Engineer: An aspartate stands out at this site, held by both the backbone and the side chain of a binder serine. The target is a bacterial phytanoyl-CoA dioxygenase, and the binder is an 87-residue minibinder.

Target sequence: MQKIITKLPDNYNRLIQVGSLEGMFSAVECAGPDVNLIIWRRGALEGDFNALADCLSDSSLEDKSISYPELYLKSTDIIKPADLSLSSHFSTACATIYKDIEDLAELRPGDVEMHTLRSIGHHGYEEADIHDFHSDQDYWRFMACYAGLGTEWIKNEDCIQDDAREGFYYATEEAVHYHFQEGDVWLQSGEGLTGRPPFLHRAPDVTFNKGDKPQKRLMYVADLSMS

Starting binder: RRFTPAEIERAIDRLRRRARQGYQASNYDFIPRAGFRVARRSGLSDDEVRDLMQDFLREVRRVDRDDSKEVFEAFVDRLEERVDRKR

A model of the two together, with the target as the first chain:
């Protein structure tokens, strides 16, 4: 039986732990060149995020109707009106998500290029190559986990590069597979334009559920333009 | 916050390499997101970016995943043409 590891590694030189969104962006400015992960582990959030995730339409990598028209939309459009038919029931969870989005935009005016809220079904993006370890393209990506098992990641020293697929990696047998947890907010560095080692991650195996019930993942994702 | 000419060339080359590999589910997220970023960082107006992305969405919806390669390659070609006009 495989255990889910949410404990952060000790003495990992690529990781900075912070206590706030403000601290997160201060850390980016002061971080050495080897840092590729900055995390605010804020603990349990108020609101029924699991029920909200169940209410929201499933995200799909191949469904373009949600992803691309919304790249130009204001933050208030990120949760679709049809999904909000139950919004009074989920008002605390929605308020938390909107506050995070608005706080990010206020701390980094003009830096949020694209953003989306993803509600990922019980089997995730089945047959998608994002279940293999990979790096993102380019700058920092801002992530918040509201429900479900968080992104799975490994230390850079615990990988073997896939020579056939640019940006893909295999974990070594010795690799510890870490997971973010509900409530976590983090910045992860992409491959290329940051000049940093890329953050190696994959979509987690969604069959690891809390208790006896399957659980969707609810994640906010924002691409940031930070020089 | 614009990309330099070298950054634009590198980003477009990477997009073209991904498109040439054929069907990958992640390309449905990766290619249009990276293309959107290149378009905006190359000085295209909001209207120009919207037109580019709407044309892509219309075409990608019309084809099966196994035929998606040509749609992604065409998107990268159109992106490059639009970017070159701004230089």
């Amino acid at each position: 039986m495989q255990k889910i590891i949410t404990k952060l590694p000790d003495n990992y030189n690529r990781l900075i732990q912070v206590g706030s969104l403000e601290g997160m962006f201060s850390a980016v400015e002061c971080a050495g060149p080897d840092v590729n992960l900055i995390i605010w582990r804020r603990g349990a959030l108020e609101g029924d995020f699991n029920a909200l995730a169940d209410c929201l339409s499933d995200s799909s990598l191949e469904d373009k109707s949600i992803s691309y028209p919304e790249l130009y939309l204001k933050s208030t459009d990120i949760i679709k009106p049809a999904d909000l038919s139950l919004s009074s029931h989920f008002s605390t969870a929605c308020a938390t998500i909107y506050k995070d989005i608005e706080d990010l935009a206020e701390l980094r005016p003009g830096d949020v290029e694209m953003h989306t809220l993803r509600s990922i079904g019980h089997h995730g993006y089945e047959e998608a190559d994002i279940h293999d370890f990979h790096s993102d393209q380019d700058y920092w990506r801002f992530m918040a986990c509201y429900a479900g098992l968080g992104t799975e990641w490994i230390k850079n020293e615990d990988c073997i590069q896939d020579d056939a697929r640019e940006g893909f990696y295999y974990a070594t047998e010795e690799a510890v597979h870490y997971h973010f947890q509900e409530g976590d907010v983090w910045l992860q560095s992409g491959e290329g334009l940051t000049g940093r080692p890329p953050f190696l991650h994959r979509a987690p195996d969604v069959t690891f559920n809390k208790g006896d019930k399957p659980q969707k993942r609810l994640m906010y994702v924002a691409d940031l333009s930070m020089s | 916050r614009r990309f330099t000419p070298a950054e634009i060339e590198r980003a477009i080359d990477r997009l073209r390499r991904r498109a040439r590999q054929g069907y990958q589910a992640s390309n449905y997220d990766f290619i249009p997101r990276a293309g959107f970023r290149v378009a905006r960082r190359s000085g295209l107006s909001d209207d120009e970016v919207r037109d580019l992305m709407q044309d892509f969405l219309r075409e990608v919806r019309r084809v099966d995943r196994d035929d998606s390669k040509e749609v992604f390659e065409a998107f990268v070609d159109r992106l490059e043409e639009r970017v070159d006009r701004k230089r």

Analyst: That is target Asp129, facing binder Ser26. The structures and effects discussed here are all unverified predictions from a model, not measurements.

Engineer: The first trial is R1I. Binder Arg1 sits in the opening loop with no lasting target contact. Is the edit predicted to favour binding or disfavour it?

Analyst: Neither, it seems. Ile1 only grazes target Ser227, probably burying too little to matter. The starting design remains the parent, the best so far, on which each trial is built.

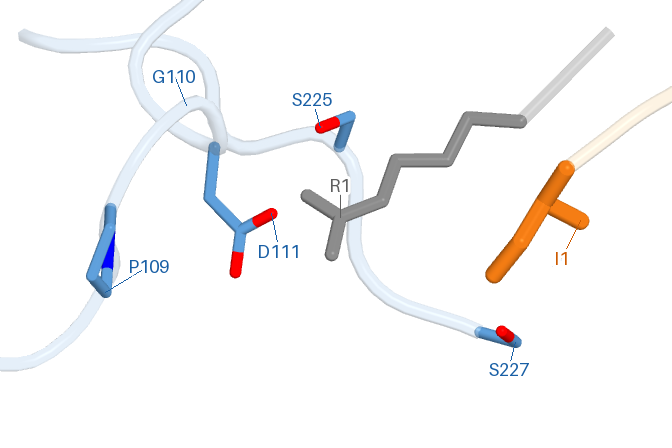
R1I near target Ser225 and Ser227, with the old side chain gray, the new one orange and target residues blue. Each close-up shows one of several predicted models, with close polar atoms joined by dashes; some don't hold up in repeat predictions, and the text doesn't count them.

Engineer: M53Y+R61S changes helix 3. Binder Met53 has no regular partner, and Arg61 rests against target Ser65. Is predicted binding enhanced?

Analyst: No, essentially unaltered. Tyr53 reaches target Pro69, while Ser61 loses contact. The changes may cancel, or both may be minor. The parent stays.

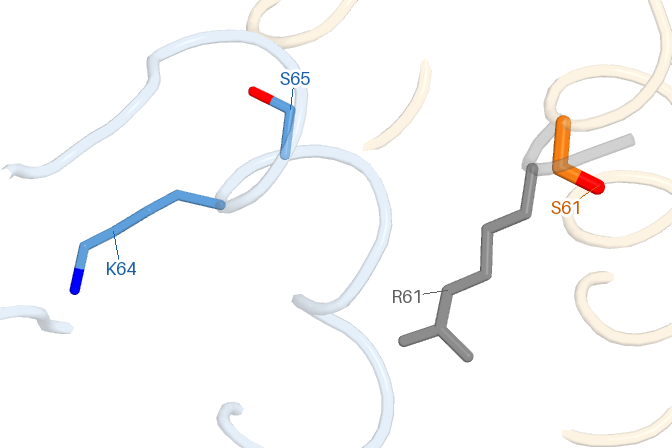
R61S beside target Lys64 and Ser65.

Engineer: Binder Arg14, in helix 1, leans on target Gln137. What would you expect R14E to do to binding strength?

Analyst: Probably weaken it. The model finds no reliable placement for this variant. Target Asp136, Asp138, Glu166 and Glu191 lie nearby, so an added negative charge is plausibly repelled. The edit is dropped.

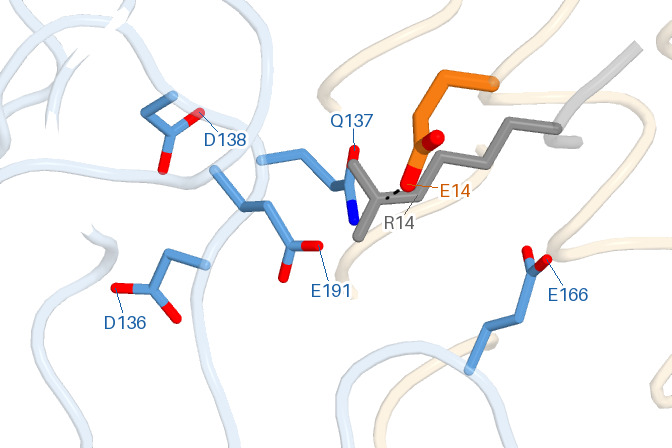
R14E with target Gln137, Asp136, Asp138, Glu166 and Glu191.

Engineer: R14K+A34N replaces the same arginine on target Gln137, plus Ala34, which has no steady contact from helix 2. Does the modelled grip weaken or strengthen?

Analyst: Neither, the computed grip is essentially unchanged. Lys14 keeps the charge and the Gln137 contact, which may explain the tolerance. Asn34 also meets Gln137 without evident benefit. The parent stands.

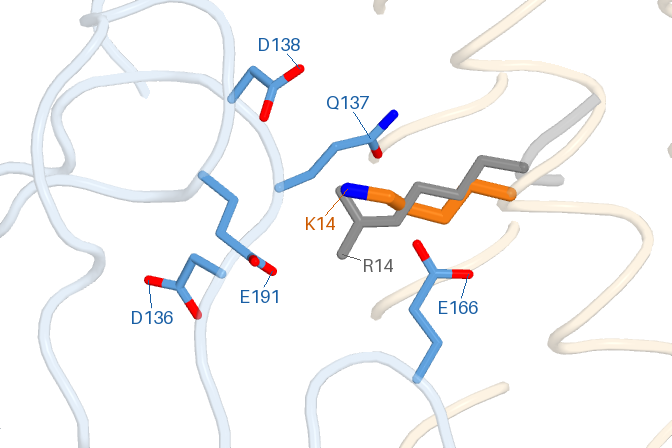
R14K near target Gln137 and Glu166.

Engineer: R61M replaces the helix 3 arginine lying against target Ser65. Do the predictions favour it or disfavour it?

Analyst: Neither. Met61 loses that contact, as Ser61 does, suggesting it contributes little to this parent. The edit is not kept.

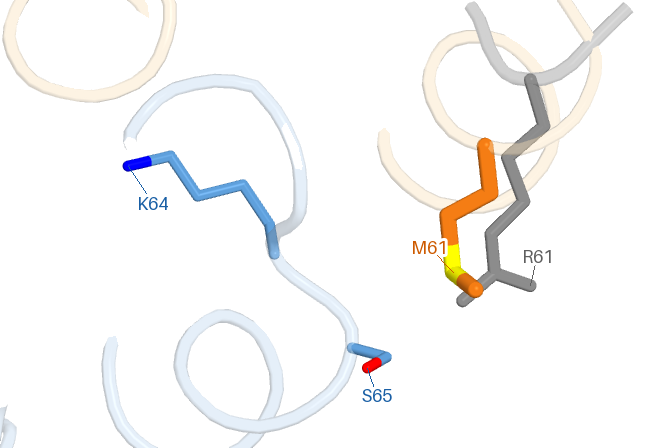
R61M beside target Lys64 and Ser65.

Engineer: Binder Asp29, in helix 2, contacts target Leu61 and forms a salt bridge with target Arg118. Does D29N enhance modelled binding?

Analyst: No, it is essentially unaltered. Asn29 only brushes both residues. The salt bridge seems dispensable in this pose, at least with a similarly shaped polar replacement. The parent keeps Asp29.

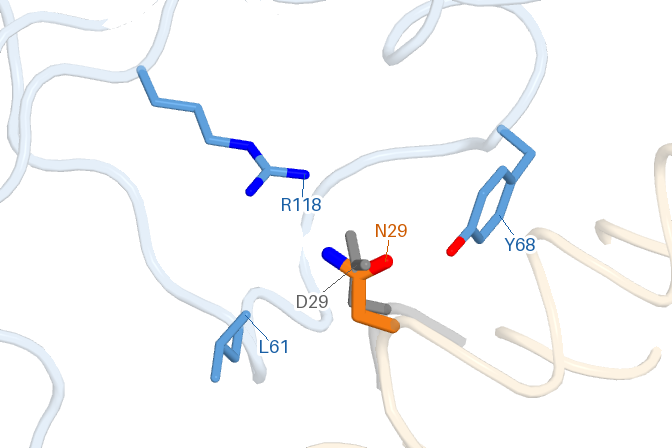
D29N with target Leu61, Tyr68 and Arg118.

Engineer: Next is Y28E+D29M+R65K. Binder Tyr28 lies against target Glu62 and Lys64, and its backbone hydrogen-bonds to target Tyr68. Asp29 meets target Leu61 and Arg118, and Arg65, in helix 4, pairs with target Glu62. What do you expect for binding?

Analyst: Probably weaker binding, with no trustworthy pose. Swapping an aromatic ring for an acid beside target Glu62 could be costly, but the three edits cannot be separated. None is retained.

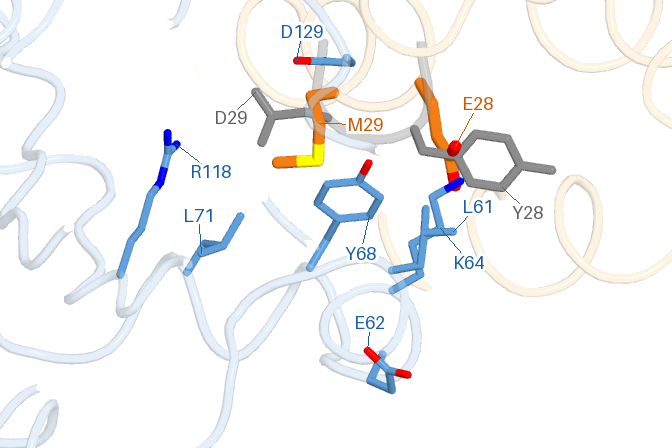
Y28E and D29M with target Leu61, Glu62, Lys64 and Arg118.

Engineer: R14Q+Y28W+R61S alters the binder residues touching target Gln137, the Glu62 and Lys64 pair, and Ser65, respectively. Does the predicted grip weaken or strengthen?

Analyst: It is predicted to weaken, and the placement is uncertain. Ser61 is tolerated in an earlier trial, so suspicion falls on Gln14 or the bulkier Trp28. The parent is unchanged.

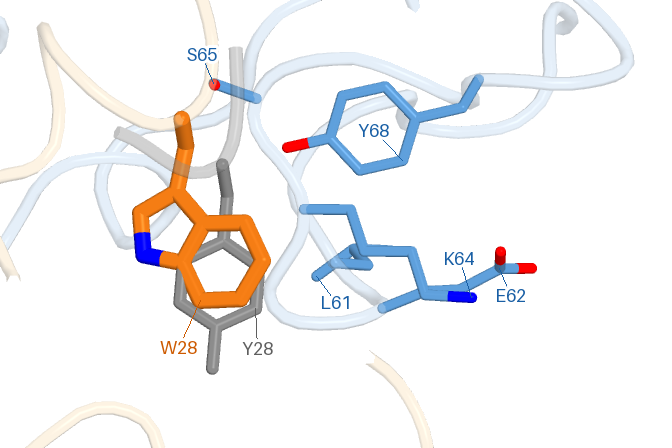
Y28W with target Glu62, Lys64 and Tyr68.

Engineer: Binder Ser26, early in helix 2, hydrogen-bonds to target Asp129 through backbone and side chain. Does S26V favour or disfavour binding in the model?

Analyst: The model favours it. Val26 keeps the backbone bond and nestles against target Asp129, Ile130, His134 and Phe168, while binder Gln24 also reaches Phe168. Covering this partly nonpolar patch apparently outweighs losing the hydroxyl's bond. S26V joins the parent.

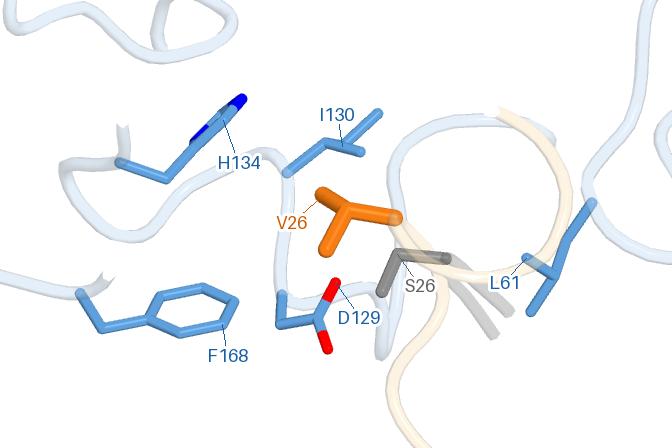
S26V with target Asp129, Ile130, His134 and Phe168.

Engineer: Now R10E+P32F. Binder Arg10, in helix 1, skims target Leu193, and Pro32, in helix 2, has no steady contact in this parent. Is predicted binding enhanced?

Analyst: Yes, greatly enhanced in the model. Glu10 settles against Leu193, and Phe32 against target Ile66 and Met114. The pose shifts, adding a salt bridge from binder Asp29 to target Lys64. An aromatic ring suits those nonpolar residues, and removing proline may steady the helix, though neither edit is tested alone. Both are carried forward.

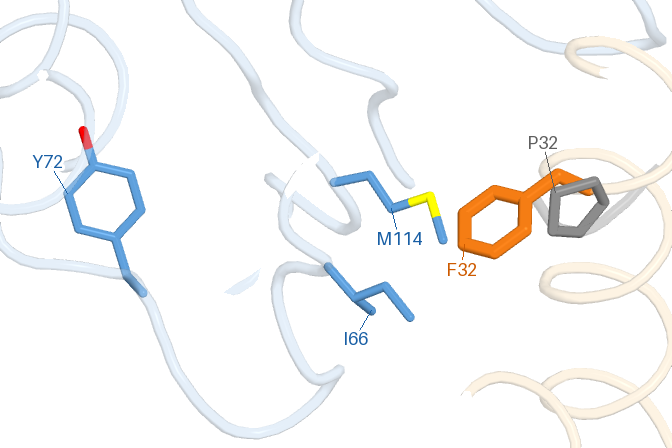
P32F with target Ile66, Tyr72 and Met114.

Engineer: D29T+F36M+R50K follows. Binder Asp29 now pairs with target Lys64, Arg118 and Arg141. Phe36, along the same helix, covers target Glu113 and Met114, and Arg50, in helix 3, lies on target Tyr68. What should happen to binding?

Analyst: It probably weakens. Thr29 and Lys50 lose their partners, and Met36 keeps only Met114. Binder Arg40 also loses its salt bridge to Glu113. Asp29 may matter more in the shifted pose, but lost packing could equally be responsible. The parent stays.

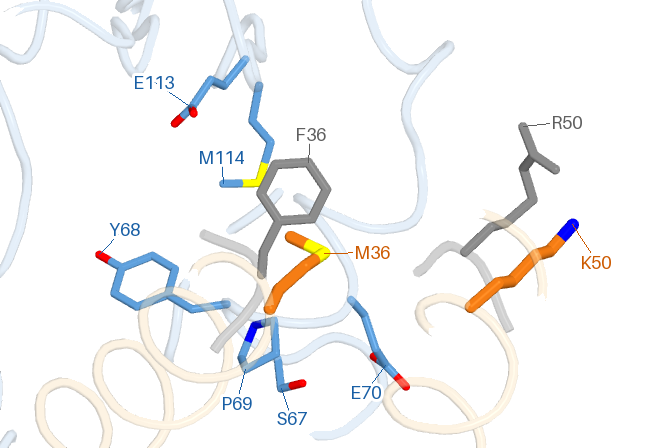
F36M and R50K with target Tyr68, Glu113 and Met114.

Engineer: In R14M+Q24S+Q54L, binder Arg14 now only grazes target Glu166, Glu191, Gly192 and Leu193. Loop residue Gln24 rests on target Asp129 and Phe168, and Gln54, in helix 3, has no regular contact. Does the modelled grip weaken or strengthen?

Analyst: The modelled grip strengthens. Ser24 hydrogen-bonds to Asp129, Met14 just brushes Glu166, and Leu54 stays clear of the target. A short hydroxyl donor suits a carboxylate, making Ser24 a plausible but unisolated cause. Position 14 evidently needs no positive charge here. All three edits enter the parent.

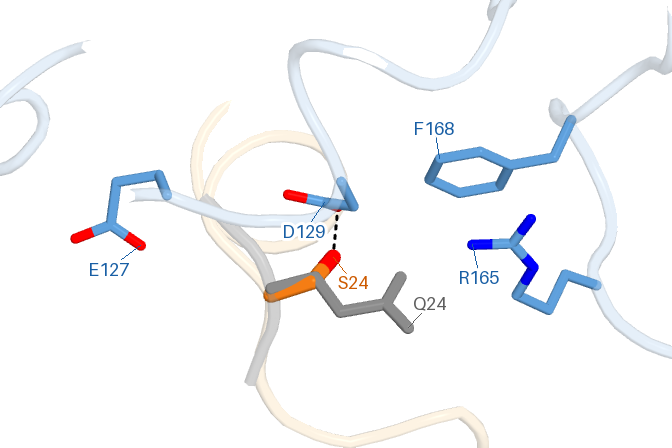
Q24S with target Glu127, Asp129 and Phe168.

Engineer: Next, A11L+R37I+R40K. Binder Ala11, in helix 1, skims target Leu193. In helix 2, Arg37 and Arg40 both form salt bridges with target Glu113. Arg37 also contacts target Tyr139 and hydrogen-bonds to the target's Leu224 backbone, while Arg40 rests on target Tyr68. Is binding favoured or disfavoured?

Analyst: Disfavoured, by prediction. Leu11 lies against Leu193, and Lys40 keeps its salt bridge but leaves Tyr68. Ile37 touches Glu113 and Tyr139 yet cannot replace arginine's polar bonds, which may explain the decline. The set is discarded.

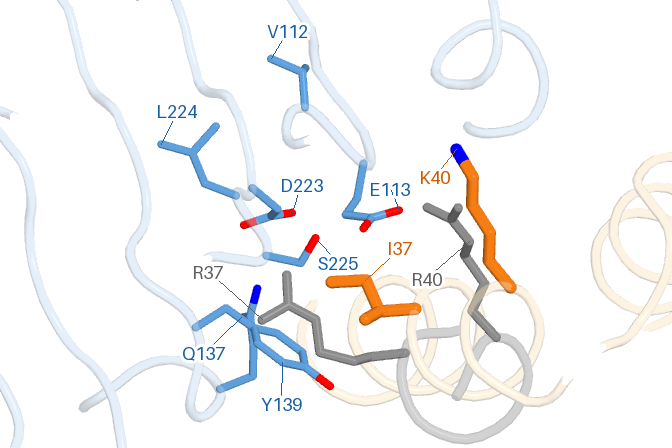
R37I and R40K with target Glu113, Tyr139 and Leu224.

Engineer: N27Y+R40K changes binder Asn27, which brushes target Asp129 from helix 2, and Arg40, with its target partners Tyr68 and Glu113. Is computed binding enhanced?

Analyst: No, it is predicted to diminish. Tyr27 reaches target Phe168 and the Glu166 backbone, but the pose shifts and binder Gln21 loses its hold on target Arg165 and Glu166. Lys40 merely grazes target Ser75. The new ring may displace more useful contacts, though the lysine could share the blame. Neither is kept.

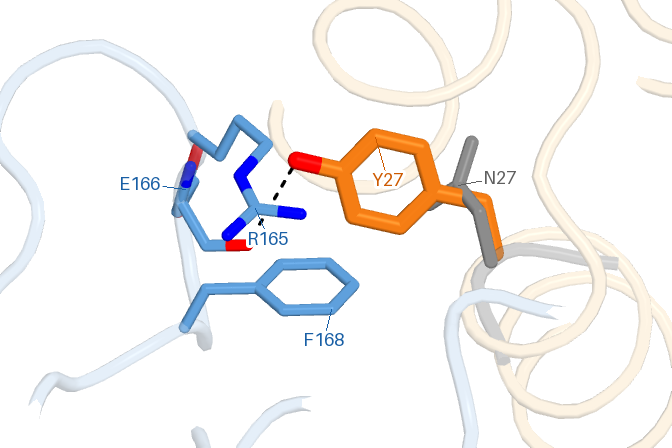
N27Y with target Arg165, Glu166 and Phe168.

Engineer: Binder Ala25, at the start of helix 2, sits against target Leu61 and Glu127, its backbone hydrogen-bonding to target Asp129. What would you expect from A25P?

Analyst: Probably no change in binding. Proline has no backbone NH to donate, and Pro25 only skims target Leu61, Ala128 and Asp129. New contacts elsewhere, with target Tyr68 and Leu71, may compensate. The parent keeps Ala25.

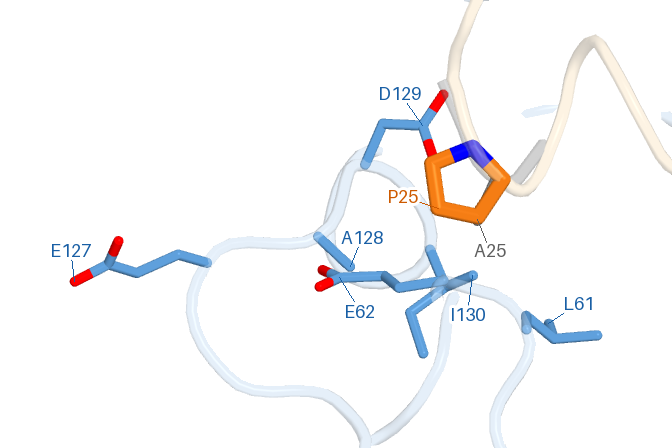
A25P with target Leu61, Glu127, Ala128 and Asp129.

Engineer: A11L+Q21N changes helix 1. Binder Ala11 grazes target Leu193, while Gln21 lies against target Arg165 and Glu166 and hydrogen-bonds to the latter's backbone. Does the predicted grip weaken or strengthen?

Analyst: It weakens greatly in the model, leaving no dependable pose. Asparagine is one carbon shorter and may not reach that backbone. However, Leu11 appears only in variants that do worse, so it is suspect too. The parent stands.

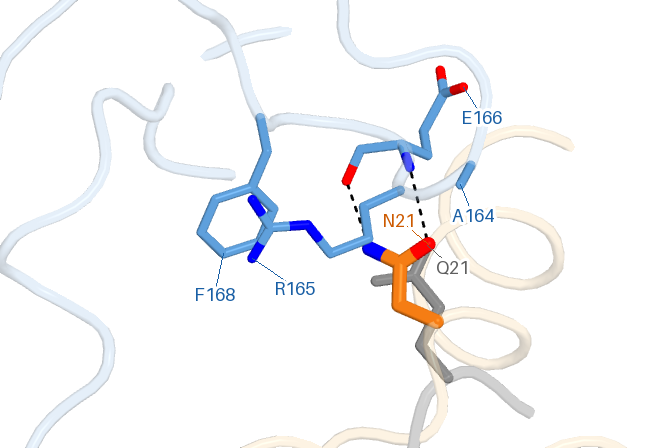
Q21N with target Arg165, Glu166 and Phe168.

Engineer: Now Y23W+F30Y+R37L. Binder loop residue Tyr23 brushes target Glu62 and Glu127. Phe30, in helix 2, covers target Asp136 and Gln137, and Arg37 engages target Glu113, Tyr139 and Leu224. Do the predictions favour this or disfavour it?

Analyst: They disfavour it. Trp23 rests on Glu62 and Tyr30 keeps both neighbours, but Leu37 retains only Tyr139. As with Ile37, losing the salt bridge and backbone bond is a likely cause, though again not isolated. These edits are dropped.

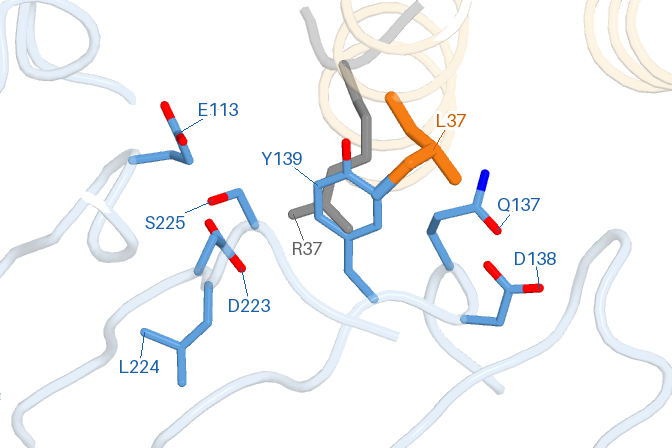
R37L with target Glu113, Tyr139 and Leu224.

Engineer: Which design is best overall?

Analyst: The one carrying R10E+R14M+Q24S+S26V+P32F+Q54L. It is predicted to bind far better than the start, and the model is confident of its interface.

Final binder: RRFTPAEIEEAIDMLRRRARQGYSAVNYDFIFRAGFRVARRSGLSDDEVRDLMLDFLREVRRVDRDDSKEVFEAFVDRLEERVDRKR

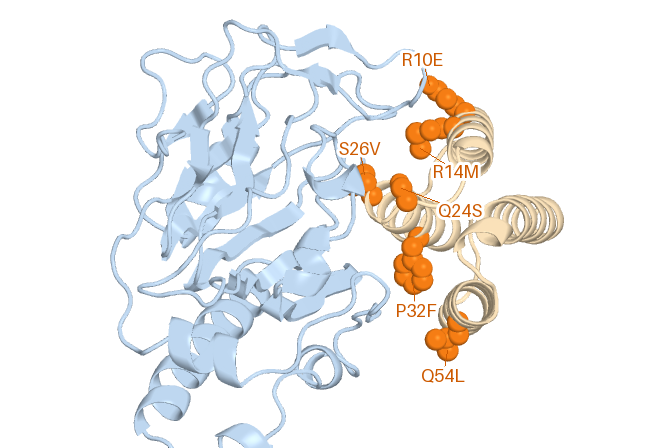
The whole final complex, with the target pale blue, the binder pale orange and side chains that differ from the start as orange spheres.

Engineer: What does this target want from a binder?

Analyst: The predictions favour an interface centred on helix 2 and the loop before it. Target Asp129 takes hydrogen bonds from binder Ser24 and the backbone of positions 25 and 26. A small nonpolar side chain at 26 suits target Ile130, His134 and Phe168, and valine there is the only gain traced to a single edit.

Further along, the favoured design sets aromatic rings at binder positions 28, 30, 32 and 36, the last two covering target Met114. Its charges largely complement the target's: binder Asp29 faces target Lys64 and Arg141, binder Arg33 meets target Asp223, and binder Arg37, Arg40 and Arg41 surround target Glu113. From helix 1, Gln21 reaches the target's Glu166 backbone.

The predictions argue against an acid at binder position 14. More tentatively, since these edits come in combinations, they discourage nonpolar residues at 37, lysine at 40, a shorter side chain at 21, extra bulk at 11 or 27, and replacing Tyr28.